The target was GspS, the type II secretion system pilot lipoprotein of Enterobacterales.

Target sequence: MGNKLNLLVRTTSLFLVVAMAGCQNPQLTERQKTMSLNEQYNQLASVVAATKYLKYKCSRSDLPADSVIMKTANRVAVQKGWHSLSTEELVKHSDDIYHRLTKDSTQEQIKCNDFNRQLRKFINEL

Starting antibody Fv, its heavy chain (HC) and light chain (LC) each numbered sequentially: VH: EVQLQQSGPELVQPGASVKISCKTSGYDFTSRKYHWVKQSHGKSLEWIGGIRARTGRASYKQSFKDKATLTVDKSSSTAYMELNSLTSEDSAVYYCATGQIDYWGQGTLVTVSA VL: DILLTQSPAILSVSPGERVSFSCRASQSINMNLHWFQQRINGSPRLLIEYANNRMSGIPSRFSGSGSGTDFTLTINSVESEDIADYYCQQRYRNHTTFGSGTKLEIK

The two are predicted to dock like this:
Amino acid sequence: MGNKLNLLVRTTSLFLVVAMAGCQNPQLTERQKTMSLNEQYNQLASVVAATKYLKYKCSRSDLPADSVIMKTANRVAVQKGWHSLSTEELVKHSDDIYHRLTKDSTQEQIKCNDFNRQLRKFINEL
Amino acid sequence: EVQLQQSGPELVQPGASVKISCKTSGYDFTSRKYHWVKQSHGKSLEWIGGIRARTGRASYKQSFKDKATLTVDKSSSTAYMELNSLTSEDSAVYYCATGQIDYWGQGTLVTVSA
Amino acid sequence: DILLTQSPAILSVSPGERVSFSCRASQSINMNLHWFQQRINGSPRLLIEYANNRMSGIPSRFSGSGSGTDFTLTINSVESEDIADYYCQQRYRNHTTFGSGTKLEIK
């Protein structure tokens, strides 16, 4: 379980390093561009899938509609400079990841505890 | 470091209104919801309502819908709660809290006396 | 609304003792139960979220357990700084509620 979600949570946490896009540092923009489109989809879709897992498998009934989760993910992506993502493709990736999470043999409570910790910053954006 | 600083104590007459402020620092104000909680003397905590700073949309516990009004001012990173038509039953400490109710202000004492 | 019933109202213990706080929900809330500490003249402080996830900076002597309707906060070895009121809270629905609290005293 862990590796994709840990990476994505860390990438999402880098959003909290506000003002990294200074006028004098175009290299930050180029580094953002070097992440492949597939990597962008995988990271963002993992966040969406794990949030849905919290909602449906961990009884997080306080979490909003799936459309709000997706809208928030798209907003966060734009803030990261990821402008090429298709919502249709993101939905497909997140559904695939969600399905794999539900089939993963790790105990459900362990997944719930991990996702509750890892997604605190994304959940604040919802 | 996330900090929430509330306005000072209020001593008011019955029938008056009061507006309590909750100024925040140390994080992106618009990334969070802001909650208000009442604690009457010697009593437990009672959730009043919450407001999403990004949109200004508020939700309220039913018993507070006609009592409290929640607002935000993004330019000053400040959340507000206004309590109207005050009675002695409104005398309490009022807290603001942010996020998943994990960071709290210091509380604001409101005393309603004849 | 989901009612949270805390018992007992007061716990009196000696330093170093193990103590447990009980919280019961009026309906299943799965793991959506959170524990707060409020010292005299202080604001509430979140100790445990989602029944058993200890918050960063909270001493390891604090732990939480339970699911469904019955939940427990435990202090393994009570210290004098633990004198406080303890509240449980649910966030299973949009309208959060709190328990009535348990006061911890040192004998």

All structures and binding effects described here are computed predictions, not measurements.

Relative to the starting design, the first parent, a mutant with arginine in place of HC Asp102 and glycine in place of LC Tyr50 was predicted to be a far poorer binder. It had no reliable pose. In the parent, Asp102 in CDR-H3 formed a salt bridge with target Arg120, while Tyr50 in CDR-L2 hydrogen-bonded to target Arg60 and lay against both it and target Asn116. Charge reversal and loss of the ring could each have been responsible.

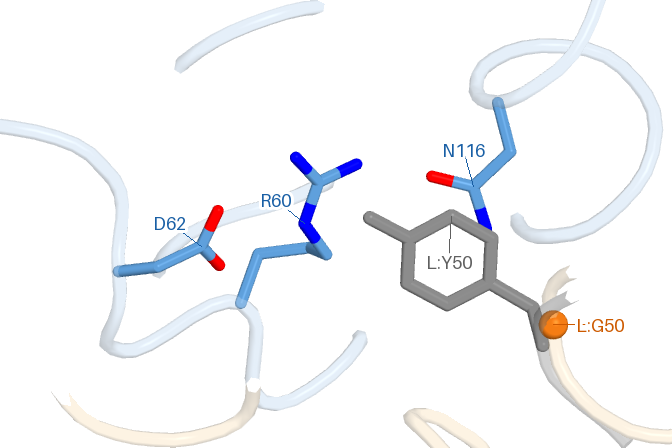
Glycine in place of LC Tyr50, overlaid on the parent's pose near target Arg60, Asp62 and Asn116, with the old side chain gray, the new residue orange and the target blue. Only one of the repeated predictions is pictured each time, with dashes for its possible hydrogen bonds; some don't hold up in repeat predictions, and the text doesn't count them.

The short version for tryptophan in place of HC Arg54 with tyrosine in place of HC Gly99: likely much worse binding. Arg54 in CDR-H2 had rested against target Arg75, despite their like charges, and hydrogen-bonded to the backbone of target Glu125. Gly99 in CDR-H3 had only grazed target Asn124. Either large ring may have crowded the interface, but the mutant could not be placed with confidence.

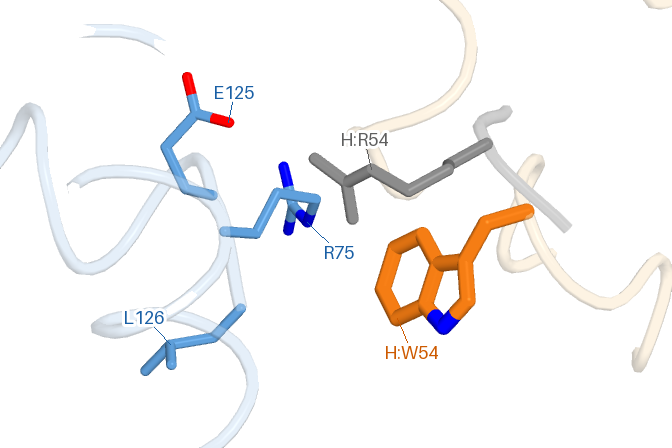
Tryptophan in place of HC Arg54, with target Arg75, Glu125 and Leu126.

With aspartate in place of LC Asn53 and glutamate in place of LC Tyr92, affinity was expected to fall steeply. Asn53 in CDR-L2 had touched target Asn113 and hydrogen-bonded to target Arg117, and the backbone of Tyr92 in CDR-L3 had hydrogen-bonded to target Ser61. Acids might seem suited to this arginine-rich surface, but they are costly to strip of water unless well paired. No dependable pose emerged to test that explanation.

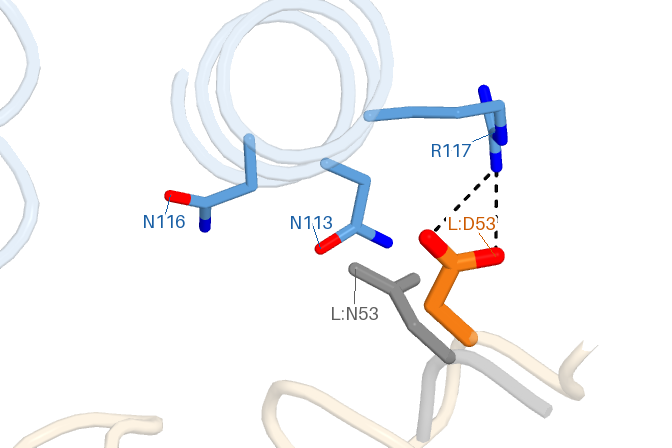
Aspartate in place of LC Asn53, with target Asn113, Asn116 and Arg117.

Judged against the parent, tyrosine in place of HC Arg32 conferred improved predicted binding. The arginine in CDR-H1 had hardly reached target Asn124, whereas the tyrosine packed against it, probably because a flat ring offers an amide more surface than a flexible chain does. HC Ser31 also gained a hydrogen bond to target Glu125. LC Met31 lost its contact with target Gln109, and LC Asn52 its hydrogen bond to target Asn113. This mutant became the parent.

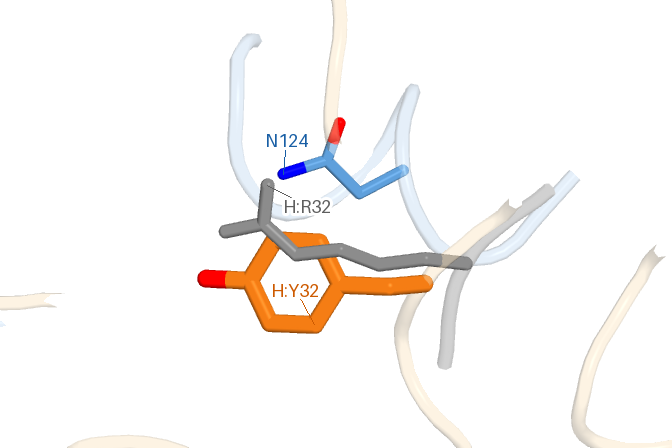
Tyrosine in place of HC Arg32, with target Asn124.

Relative to the new parent, leucine in place of HC Ser31 made a much poorer binder in the prediction. The serine in CDR-H1 had hydrogen-bonded to target Glu125, which a leucine side chain cannot do. That loss may have contributed, though the mutant's pose was too uncertain to interpret.

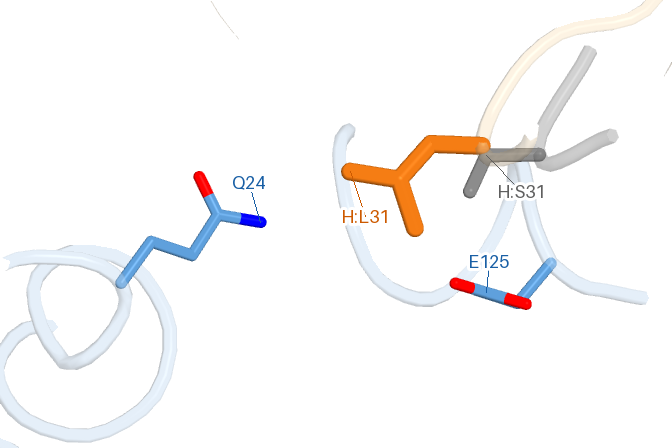
Leucine in place of HC Ser31, with target Gln24 and Glu125.

The short version for threonine in place of HC Gly99: likely no change. Threonine turned the glycine's glancing contact with target Asn124 into proper packing. There seemed to be room for a small side chain, but no evident benefit, and the parent was kept.

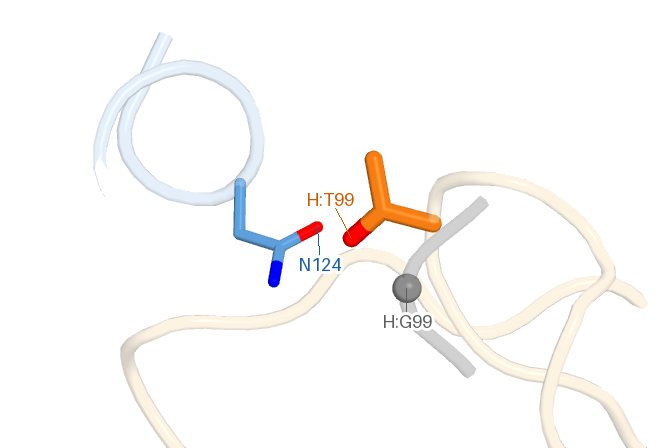
Threonine in place of HC Gly99, with target Asn124.

With glutamine in place of LC Tyr50, affinity was predicted to decrease. Glutamine still lay against target Arg60, but the hydrogen bond to it and the contact with target Asn116 were gone. Tyrosine's broad ring and terminal hydroxyl apparently let it engage a target loop and a helix at once.

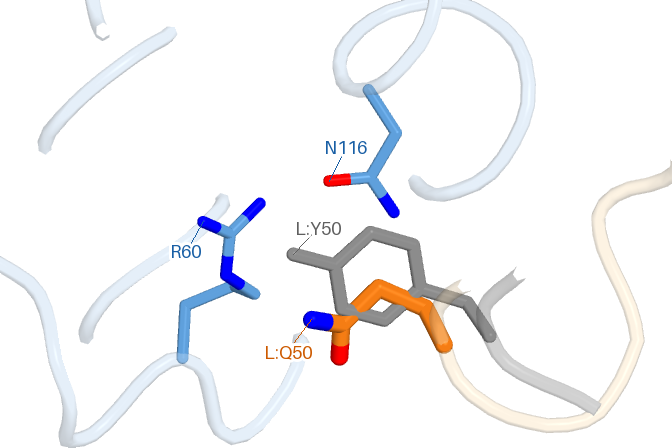
Glutamine in place of LC Tyr50, with target Arg60 and Asn116.

Judged against the parent, phenylalanine in place of LC Glu49 diminished the modelled binding. This framework glutamate had formed a salt bridge with target Arg120. The ring settled against target Asn116 and Arg117 instead, and LC Asn32 lost its hydrogen bond to the backbone of target Ser59. The new packing seemed a poor exchange for those polar interactions.

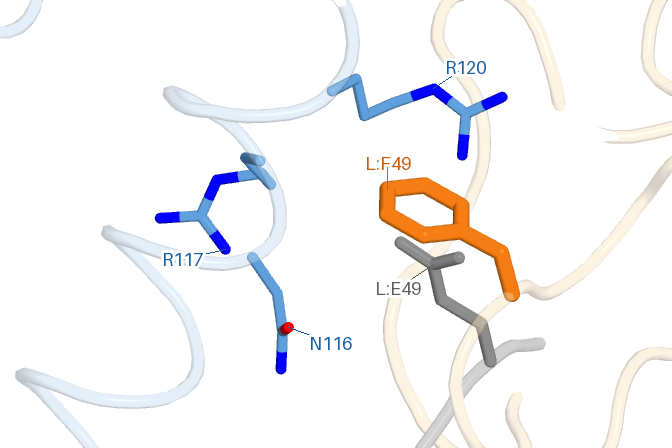
Phenylalanine in place of LC Glu49, with target Asn116, Arg117 and Arg120.

Relative to the parent, tyrosine in place of HC Arg52 with threonine in place of LC His95 gave a poorer predicted binder. Arg52 in CDR-H2 had hydrogen-bonded to the backbone of target Asn124 and Leu126, whereas tyrosine only brushed Leu126. Neither residue at LC 95, in CDR-L3, made a lasting target contact, so the arginine was the likelier loss. Gains elsewhere did not compensate: HC Arg54 bonded to the target Glu125 backbone, LC Met31 met target Gln109, and the LC Arg93 backbone bonded to target Ser61.

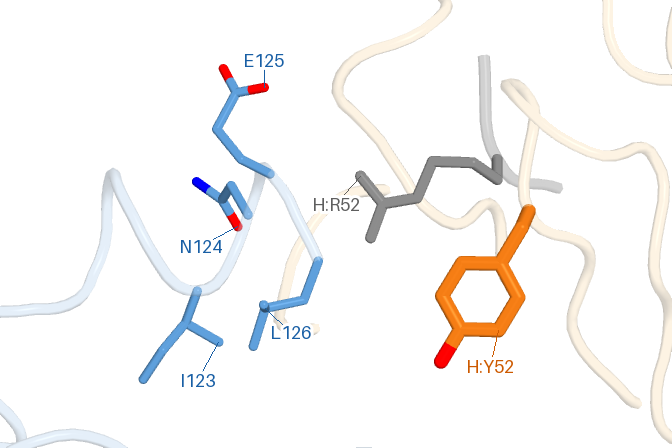
Tyrosine in place of HC Arg52, with target Ile123, Asn124, Glu125 and Leu126.

The short version for phenylalanine in place of both HC Tyr32 and LC Asn30: likely better binding. The HC ring packed against target Asn124 with or without its hydroxyl. In CDR-L1, Phe30 gave up the asparagine's hydrogen bond to target Ser59 but stayed against that residue, perhaps covering more of the loop. LC Asn52 regained its hydrogen bond to target Asn113. The two effects could not be separated, and both substitutions were carried forward.

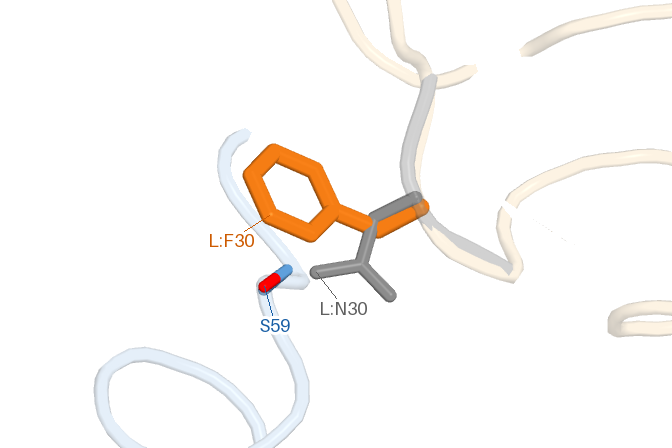
Phenylalanine in place of LC Asn30, with target Ser59.

With leucine in place of HC Gln100, affinity was expected to drop sharply. This CDR-H3 glutamine had hydrogen-bonded to the backbone of target Arg120 and to target Asn124, and had packed against target Ile123. Leucine merely leaned on Arg120 and Asn124, and the bond from LC Asn52 to target Asn113 also disappeared. Since the two side chains are similar in size, the amide was probably what mattered.

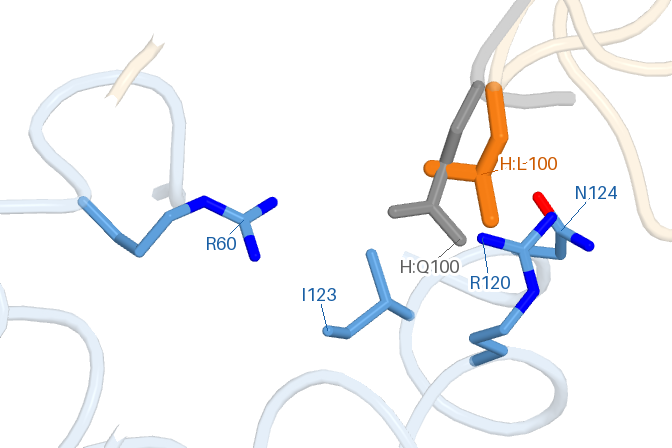
Leucine in place of HC Gln100, with target Arg60, Arg120, Ile123 and Asn124.

Judged against the current parent, leucine in place of HC Ser31, tried again on this background, conferred diminished predicted binding. This time a pose was obtained, with leucine resting against target Glu125 where serine had made a hydrogen bond. A nonpolar group beside a carboxylate, in place of its bonding partner, could explain the setback on both backgrounds.

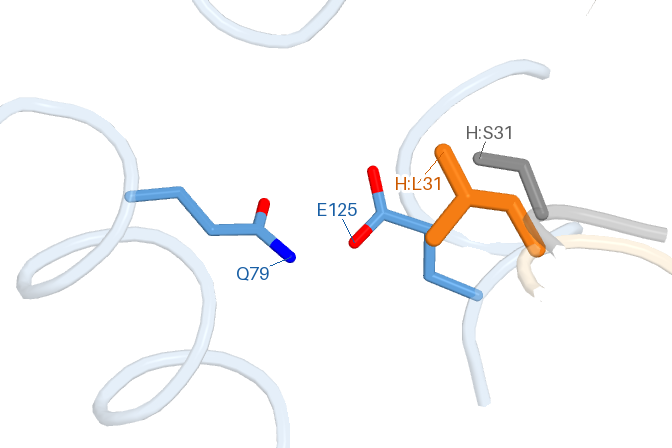
Leucine in place of HC Ser31, with target Gln79 and Glu125.

Relative to the parent, leucine in place of LC Asn53 with proline in place of LC His95 made a better predicted binder. By now Asn53 only packed against target Asn113, and leucine made just faint contact with target Asn113, Asn116 and Arg117. Position 95 had no steady target contact before or after. Proline may have stiffened CDR-L3, but the contacts did not explain the gain. The double mutant became the parent.

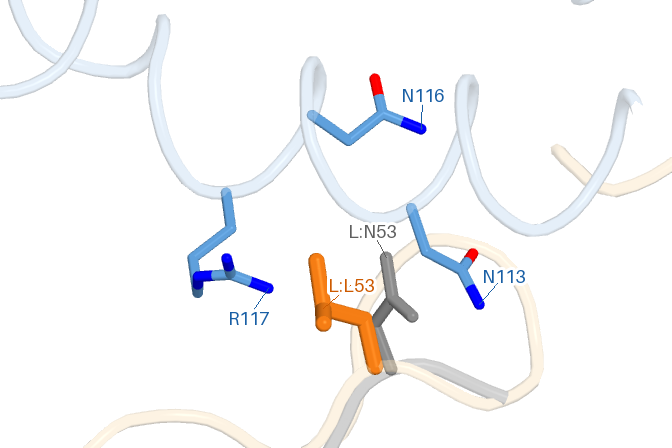
Leucine in place of LC Asn53, with target Asn113, Asn116 and Arg117.

The short version for lysine in place of HC Arg52 with threonine in place of LC Tyr50: likely far worse binding. Lysine kept the charge and the backbone hydrogen bond to target Leu126, but its other bond shifted from target Asn124 to Glu125. Threonine touched target Asn116 and lost target Arg60, which gained a hydrogen bond from HC Gln100. The loss of tyrosine had been unfavorable on its own earlier, so the lysine's share was unclear.

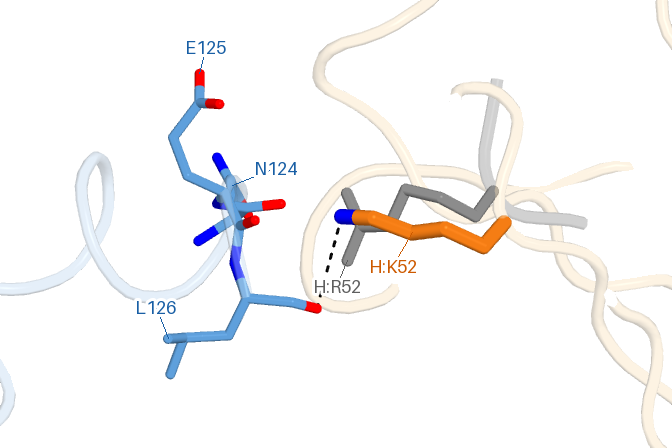
Lysine in place of HC Arg52, with target Asn124, Glu125 and Leu126.

With asparagine in place of HC Thr30 and histidine in place of HC Gly99, affinity was predicted to decrease greatly. Position 30 in CDR-H1 made no stable target contact with either residue. Histidine grazed target Ile123, Asn124 and Leu126, while neighboring HC Gln100 shifted its packing from target Ile123 to Arg120. The ring may have displaced that glutamine in a space where threonine had been tolerated.

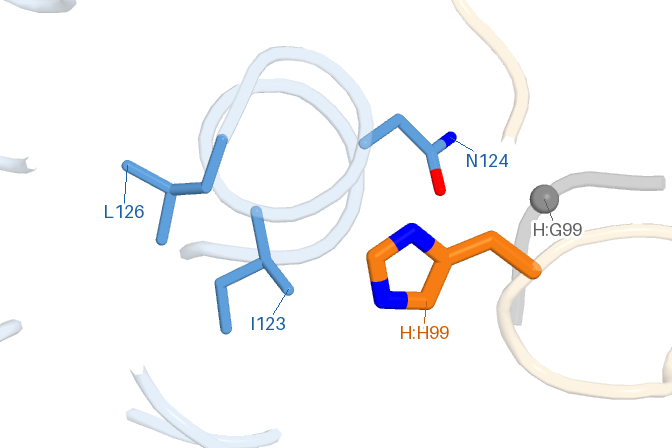
Histidine in place of HC Gly99, with target Ile123, Asn124 and Leu126.

Judged against the parent, leucine in place of HC Ser31 with histidine in place of HC Gly99 conferred much weaker modelled binding. Leucine again traded the hydrogen bond to target Glu125 for simple packing. Histidine pressed against target Asn124, and HC Gln100 again lost target Ile123. That recurrence suggested that the histidine added to the known cost of the leucine.

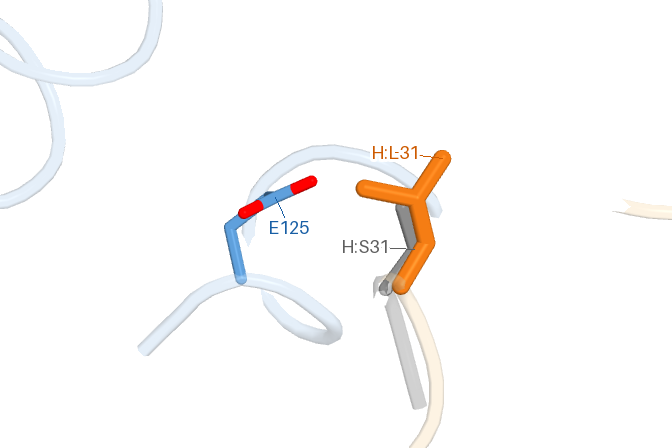
Leucine in place of HC Ser31, with target Glu125.

Relative to the parent, asparagine in place of HC Thr30 with tyrosine in place of HC Phe32 gave a roughly equivalent predicted binder. Position 30 stayed clear of steady contact, and either ring packed against target Asn124. The parent was kept. Unless the two effects cancelled, both were nearly neutral, which pointed to HC His99 in the earlier loss with HC Asn30, and to LC Phe30 in the earlier gain with HC Phe32.

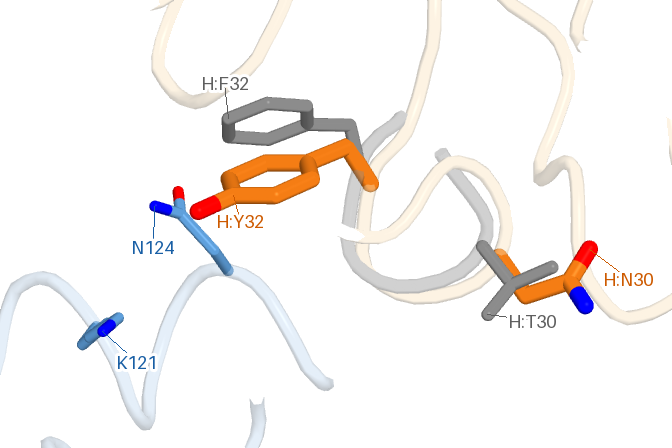
Tyrosine in place of HC Phe32 and asparagine in place of HC Thr30, with target Lys121 and Asn124.

The best design carried HC Phe32 and LC Phe30, Leu53 and Pro95. It had a confidently modelled interface and was predicted to bind far better than the starting design.

Its sequence: VH: EVQLQQSGPELVQPGASVKISCKTSGYDFTSFKYHWVKQSHGKSLEWIGGIRARTGRASYKQSFKDKATLTVDKSSSTAYMELNSLTSEDSAVYYCATGQIDYWGQGTLVTVSA VL: DILLTQSPAILSVSPGERVSFSCRASQSIFMNLHWFQQRINGSPRLLIEYANLRMSGIPSRFSGSGSGTDFTLTINSVESEDIADYYCQQRYRNPTTFGSGTKLEIK

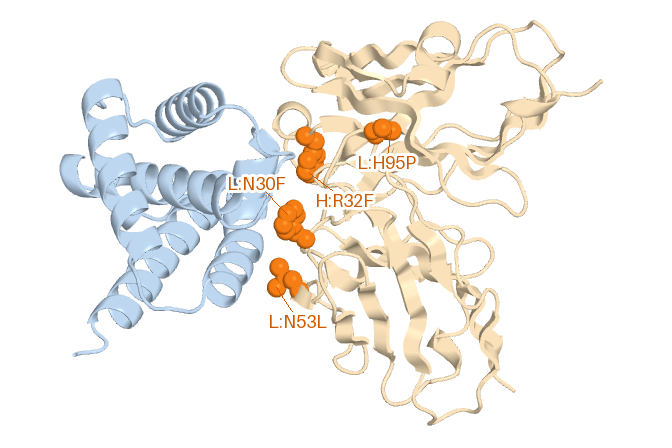
The whole final complex, with the target pale blue, the binder pale orange and the side chains that differ from the start as orange spheres.

The predictions favored a binder that gripped the target's C-terminal helix and the loop from Ser59 to Ser61 together. Along the helix and its end, they favored precise polar partners: acids at LC 49 and HC 102 for target Arg120, glutamine at HC 100 for that residue's backbone and for target Ile123, serine at HC 31 for target Glu125, and arginine at HC 52 for the backbone of target Asn124 and Leu126. The evidence for HC 52 and 102 came only from double mutants.

Aromatic rings were favored at HC 32, where tyrosine or phenylalanine covered target Asn124, and at LC 50, where tyrosine spanned target Arg60 and Asn116. Phenylalanine at LC 30 probably helped against target Ser59, while LC Leu53 and Pro95 were supported only as a pair. The predictions argued against large rings at HC 99, against losing the tyrosine at LC 50, and above all against trading an established salt bridge or hydrogen bond along the helix for nonpolar contact.